# Interface edits in a minibinder against 4a-hydroxytetrahydrobiopterin dehydratase

The binder covered a helix face, a neighbouring strand edge and their flanking loops on a Rhodobacterales 4a-hydroxytetrahydrobiopterin dehydratase. Strand 3 of the 93-residue design paired with the target strand, while helix 1 lay against the target helix. All structures and binding outcomes here are predictions, with no experimental measurements behind them.

Target sequence: MSDLTSKNCAACDGWAPELTDDQIGKLKTDLDPSWEMDAQAQTLTRKFAFKGFAKAVYTANLLAFLSDKEGHHADIAFGWGYCHVTFTSHELGRLTENDFICAAKVAAAAA

Starting binder: GVVAVLEQDADGNQDFTVRRGGESPLRIYMEYNPDADEDPEELARITAALFAYLLRRFAEEADGGSPVPFELEAESPEALAELAYRLFRALAQ

Each step edited the incumbent, the best binder so far, and was compared with it.

## Step 1: I46L

In binder helix 1, I46 touched target V57. Leucine made predicted binding much stronger and was carried forward. L46 reached target F53 and A54 as well as V57, and binder L50 also met V57. Moving the branch point away from the backbone probably improved the fit to this nonpolar patch.

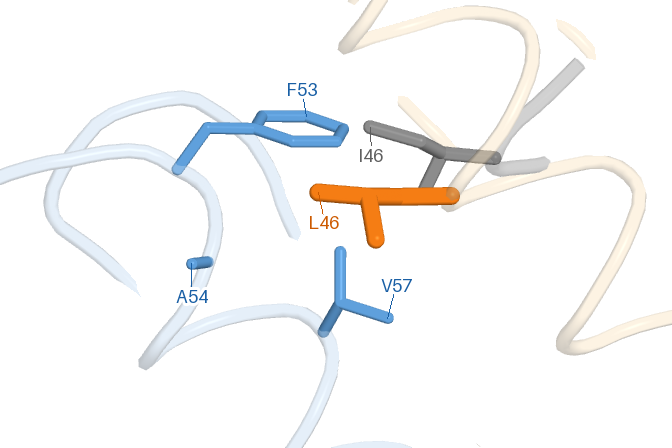
I46L, with the old side chain gray, the new one orange, and target F53, A54 and V57 blue. Here and below, any dashes link polar atoms that lie close in one sampled model; a bond that most other predictions lack is treated as absent in the text.

## Step 2: M30Q

M30, on binder strand 3, rested against target F53 and F78. The glutamine variant scored far below the incumbent. Q30 kept only F78, while binder L50 lost target V57 and binder Y53 lost target N61. A polar amide likely suited this aromatic surface poorly.

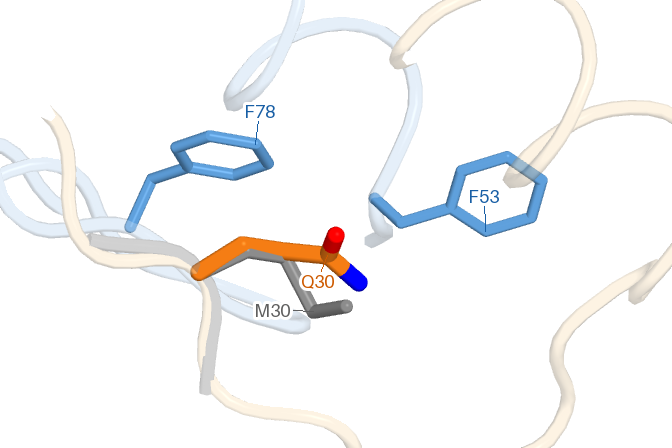
M30Q beside target F53 and F78.

## Step 3: I28L

On the same strand, binder I28 contacted target I76 and F78. Leucine left predicted binding essentially unchanged and was not adopted. L28 retained F78 but not I76, suggesting some latitude in hydrophobic shape here.

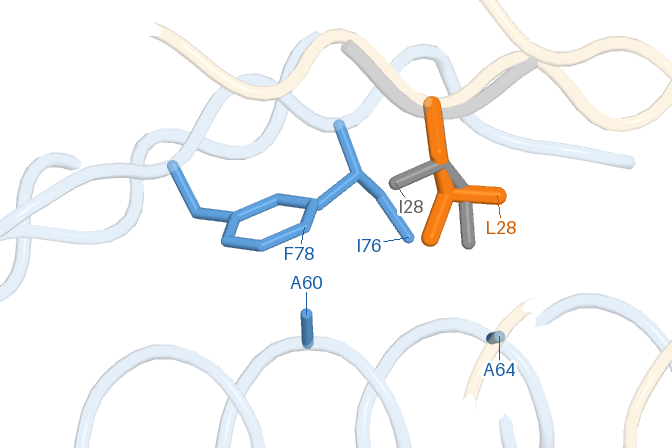
I28L with target A60, A64, I76 and F78.

## Step 4: I28L+D37P+Y53R+S66A

Binder I28 touched target I76 and F78, loop residue D37 touched target W80, and helix residue Y53 touched target N61. S66, in a binder loop, had no steady partner. The combination was predicted to bind better and became the incumbent.

L28 kept F78, P37 stayed against W80, and R53 hydrogen-bonded to N61. Binder L54 and R57 gained target F65 and D68, respectively. The hydrogen bond or a loop stiffened by proline may have helped, but no single edit could be credited.

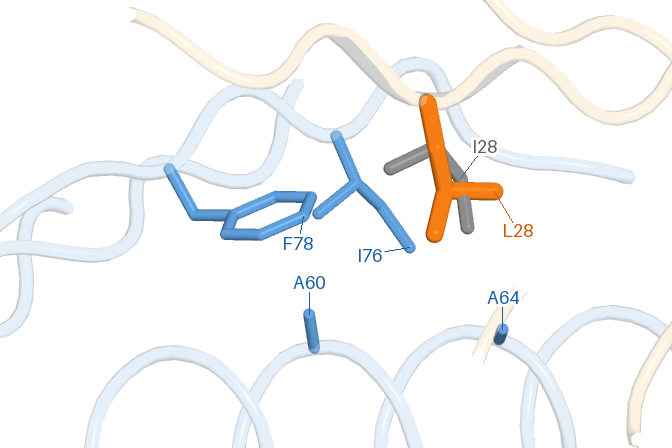
I28L, one of the combined edits, near target A60, A64, I76 and F78.

## Step 5: Y29E

Binder Y29 paired its backbone with target I76 and F78 and leaned on A77. With glutamate, the design was much less likely to bind, by the model, and had no reliable placement. Lost packing or repulsion from nearby target D75 may have been responsible.

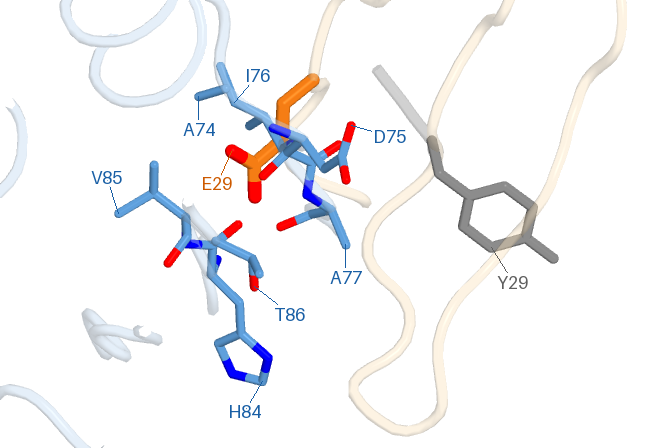
Y29E laid onto the incumbent's pose, near target D75, I76 and A77.

## Step 6: M30D

Aspartate replaced binder M30, which lay against target F53 and F78. The predicted effect was strongly negative, and the bound arrangement was uncertain. As with glutamine, polarity probably conflicted with the rings, here with the added cost of burying a charge.

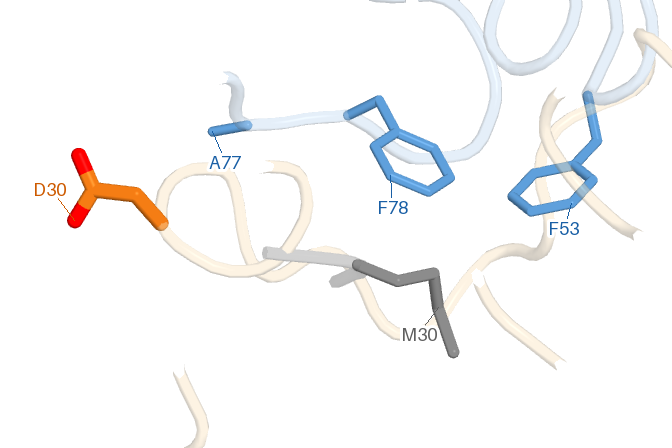
M30D superimposed on the incumbent's pose, with target F53 and F78.

## Step 7: L50Q

From helix 1, binder L50 spanned target V57, N61 and F78. Predicted binding was much weaker with glutamine, and no dependable complex emerged. The amide presumably could not replace leucine's nonpolar packing between the target's helix and strand.

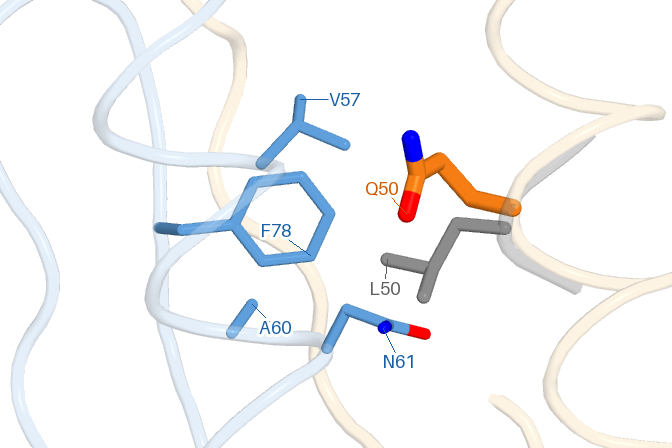
L50Q placed in the incumbent's pose, among target V57, N61 and F78.

## Step 8: Y29R+L43V+R53L+L54Q

Binder Y29 paired with the target strand. In helix 1, L43 touched target F53, R53 hydrogen-bonded to target N61, and L54 covered target A64 and F65. The variant scored about level with the incumbent, which was retained.

R29 preserved the pairing and the contact with target A77, so tyrosine was apparently not essential. V43 kept F53, while L53 only grazed N61 and Q54 took over the hydrogen bond. Binder R27 gained target H90 and binder L50 gained target A60, but binder L46 and R57 lost their packing against target V57 and D68, respectively. Gains and losses may have cancelled.

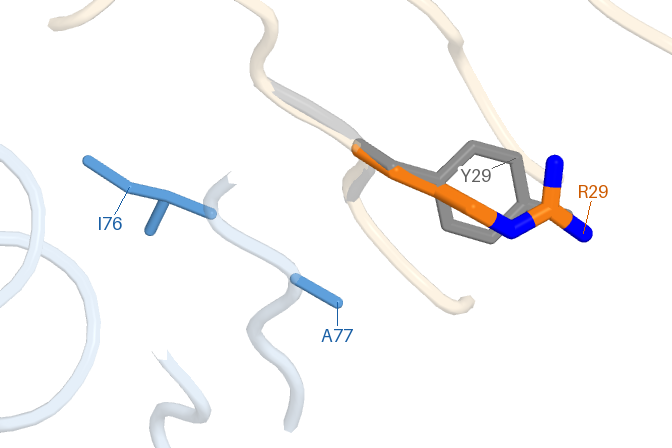
Y29R beside target I76 and A77.

## Step 9: R20K+L28F+L50K+F51I

R20, on binder strand 2, formed a salt bridge with target D68. Binder L28 and L50 met target F78, which F51 only brushed, and L50 also touched target V57 and N61. The variant was predicted to bind far worse and could not be positioned reliably. Burying lysine at position 50 was a plausible cause, consistent with L50Q, though the other edits may have contributed.

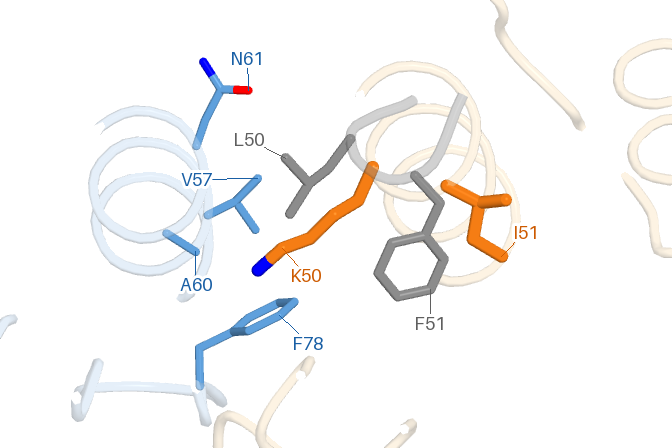
L50K+F51I overlaid on the incumbent's pose, with target V57, N61 and F78.

## Step 10: L26Y

Binder L26, on strand 3, sat against target A64 and H73. Tyrosine had a large negative predicted effect and left the binding geometry unresolved. Its ring and hydroxyl may have needed more room than the site offered.

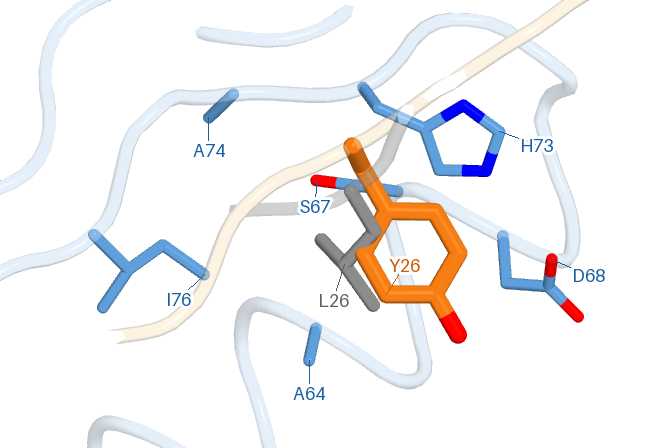
L26Y among target A64, S67, D68 and H73.

## Step 11: M30W

Tryptophan replaced binder M30 against target F53 and F78. This design scored far below the incumbent, without a trustworthy placement. Hydrophobicity alone seemed insufficient: together with the polar replacements, the result suggested a need for a slender, flexible, nonpolar chain.

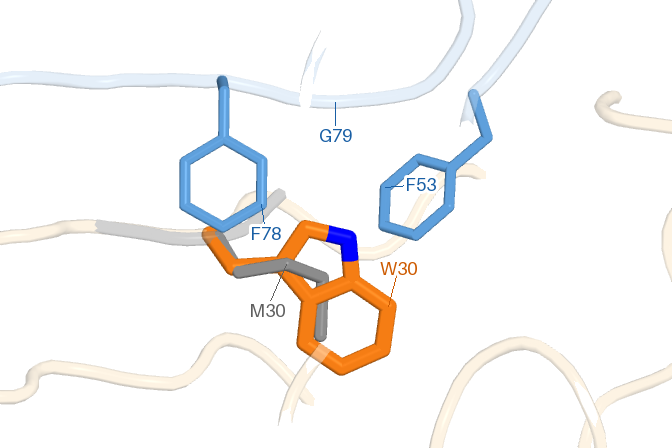
M30W with target F53, F78 and G79.

## Step 12: R27W

Binder R27 made backbone hydrogen bonds to target A74 and I76. By the model, the tryptophan variant was much less likely to bind, and its position was uncertain. The contacts did not explain this, since tryptophan can form the same backbone bonds.

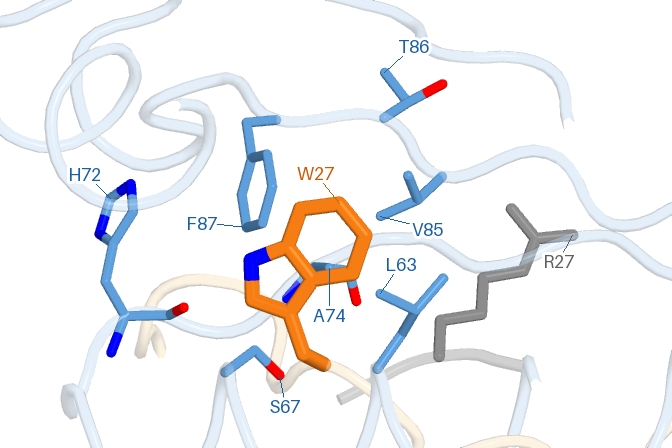
R27W laid onto the incumbent's pose, with target H72, A74 and T86.

## Step 13: L54V

In helix 1, binder L54 contacted target A64 and F65. Valine made little difference to predicted binding and was not kept. The shorter chain only skimmed both residues, suggesting that close packing here contributed little.

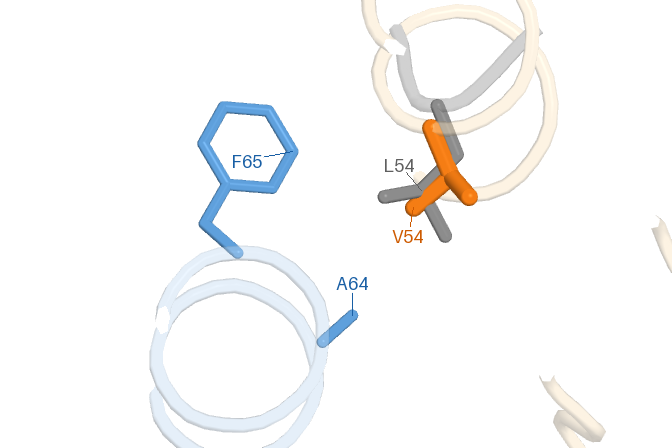
L54V opposite target A64 and F65.

## Step 14: L43V

Binder L43, early in helix 1, touched target F53. Valine, now alone, scored above the incumbent and was carried forward. V43 still met F53, while binder S24 gained hydrogen bonds to target E91 and binder L28 reached target A64. The smaller residue may have let the binder settle differently; its own contact did not explain the gain.

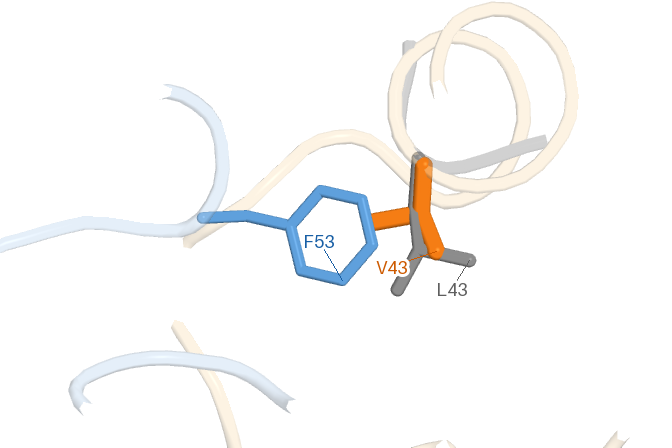
L43V next to target F53.

## Step 15: R27G+L46V+R57V+F58D

Binder R27 paired with the target strand, and L46 covered target F53, A54 and V57. Further along helix 1, R57 touched target F65 and formed a salt bridge with D68, while binder F58 met target D68 and H73. Predicted binding became far weaker, with no credible complex. Removing the salt bridge while placing an acid beside D68 may have hurt, as may glycine's flexibility or valine's shorter reach at 46.

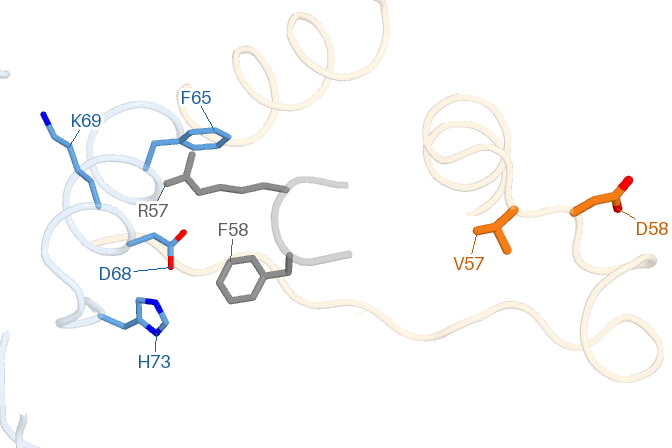
R57V+F58D set onto the incumbent's pose, near target F65, D68 and H73.

## Step 16: M30S+V43L+L50A+F51M

Binder M30, L50 and F51 converged on target F78, while M30 and V43 touched target F53. The variant was predicted to bind much worse, and its placement was unreliable. Serine and alanine probably hollowed out the packing around F78, although this step also reversed L43V and isolated no edit.

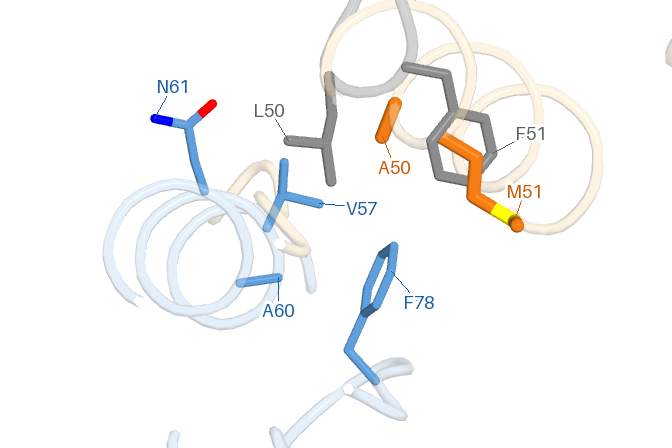
L50A+F51M overlaid on the incumbent's pose, with target V57, N61 and F78.

## The design with I28L+D37P+L43V+I46L+Y53R+S66A

The incumbent from step 14 was the best overall. It scored far above the start, and its interface was predicted with confidence.

Final binder: GVVAVLEQDADGNQDFTVRRGGESPLRLYMEYNPDAPEDPEEVARLTAALFARLLRRFAEEADGGAPVPFELEAESPEALAELAYRLFRALAQ

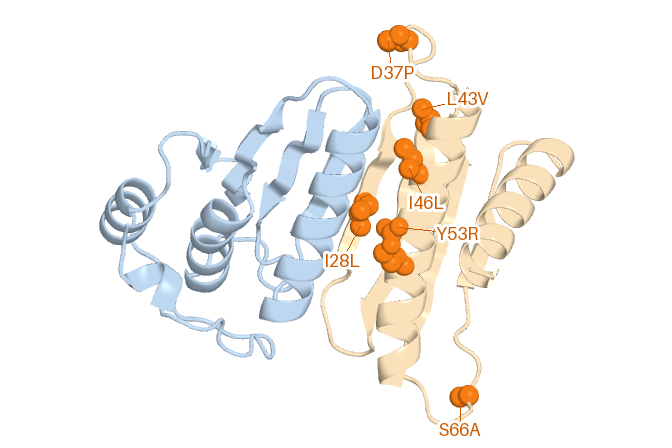
The final complex, with the target pale blue, the binder pale orange, and side chains differing from the start as orange spheres.

The predictions favored a binder strand paired with target A74, I76 and F78, beside hydrophobic packing over target F53, V57 and F78. In the binder, this meant flexible methionine at 30, leucine at 26, 46 and 50, the smaller valine at 43, and leucine or isoleucine at 28. Around that core, binder R20 and R57 complemented target D68, and binder R53 hydrogen-bonded to target N61, though none was tested alone. Binder position 54 tolerated a shorter chain.

The predictions disfavored polar or charged side chains at binder positions 30 and 50, glutamate at 29, and bulky aromatics at 26, 27 and 30.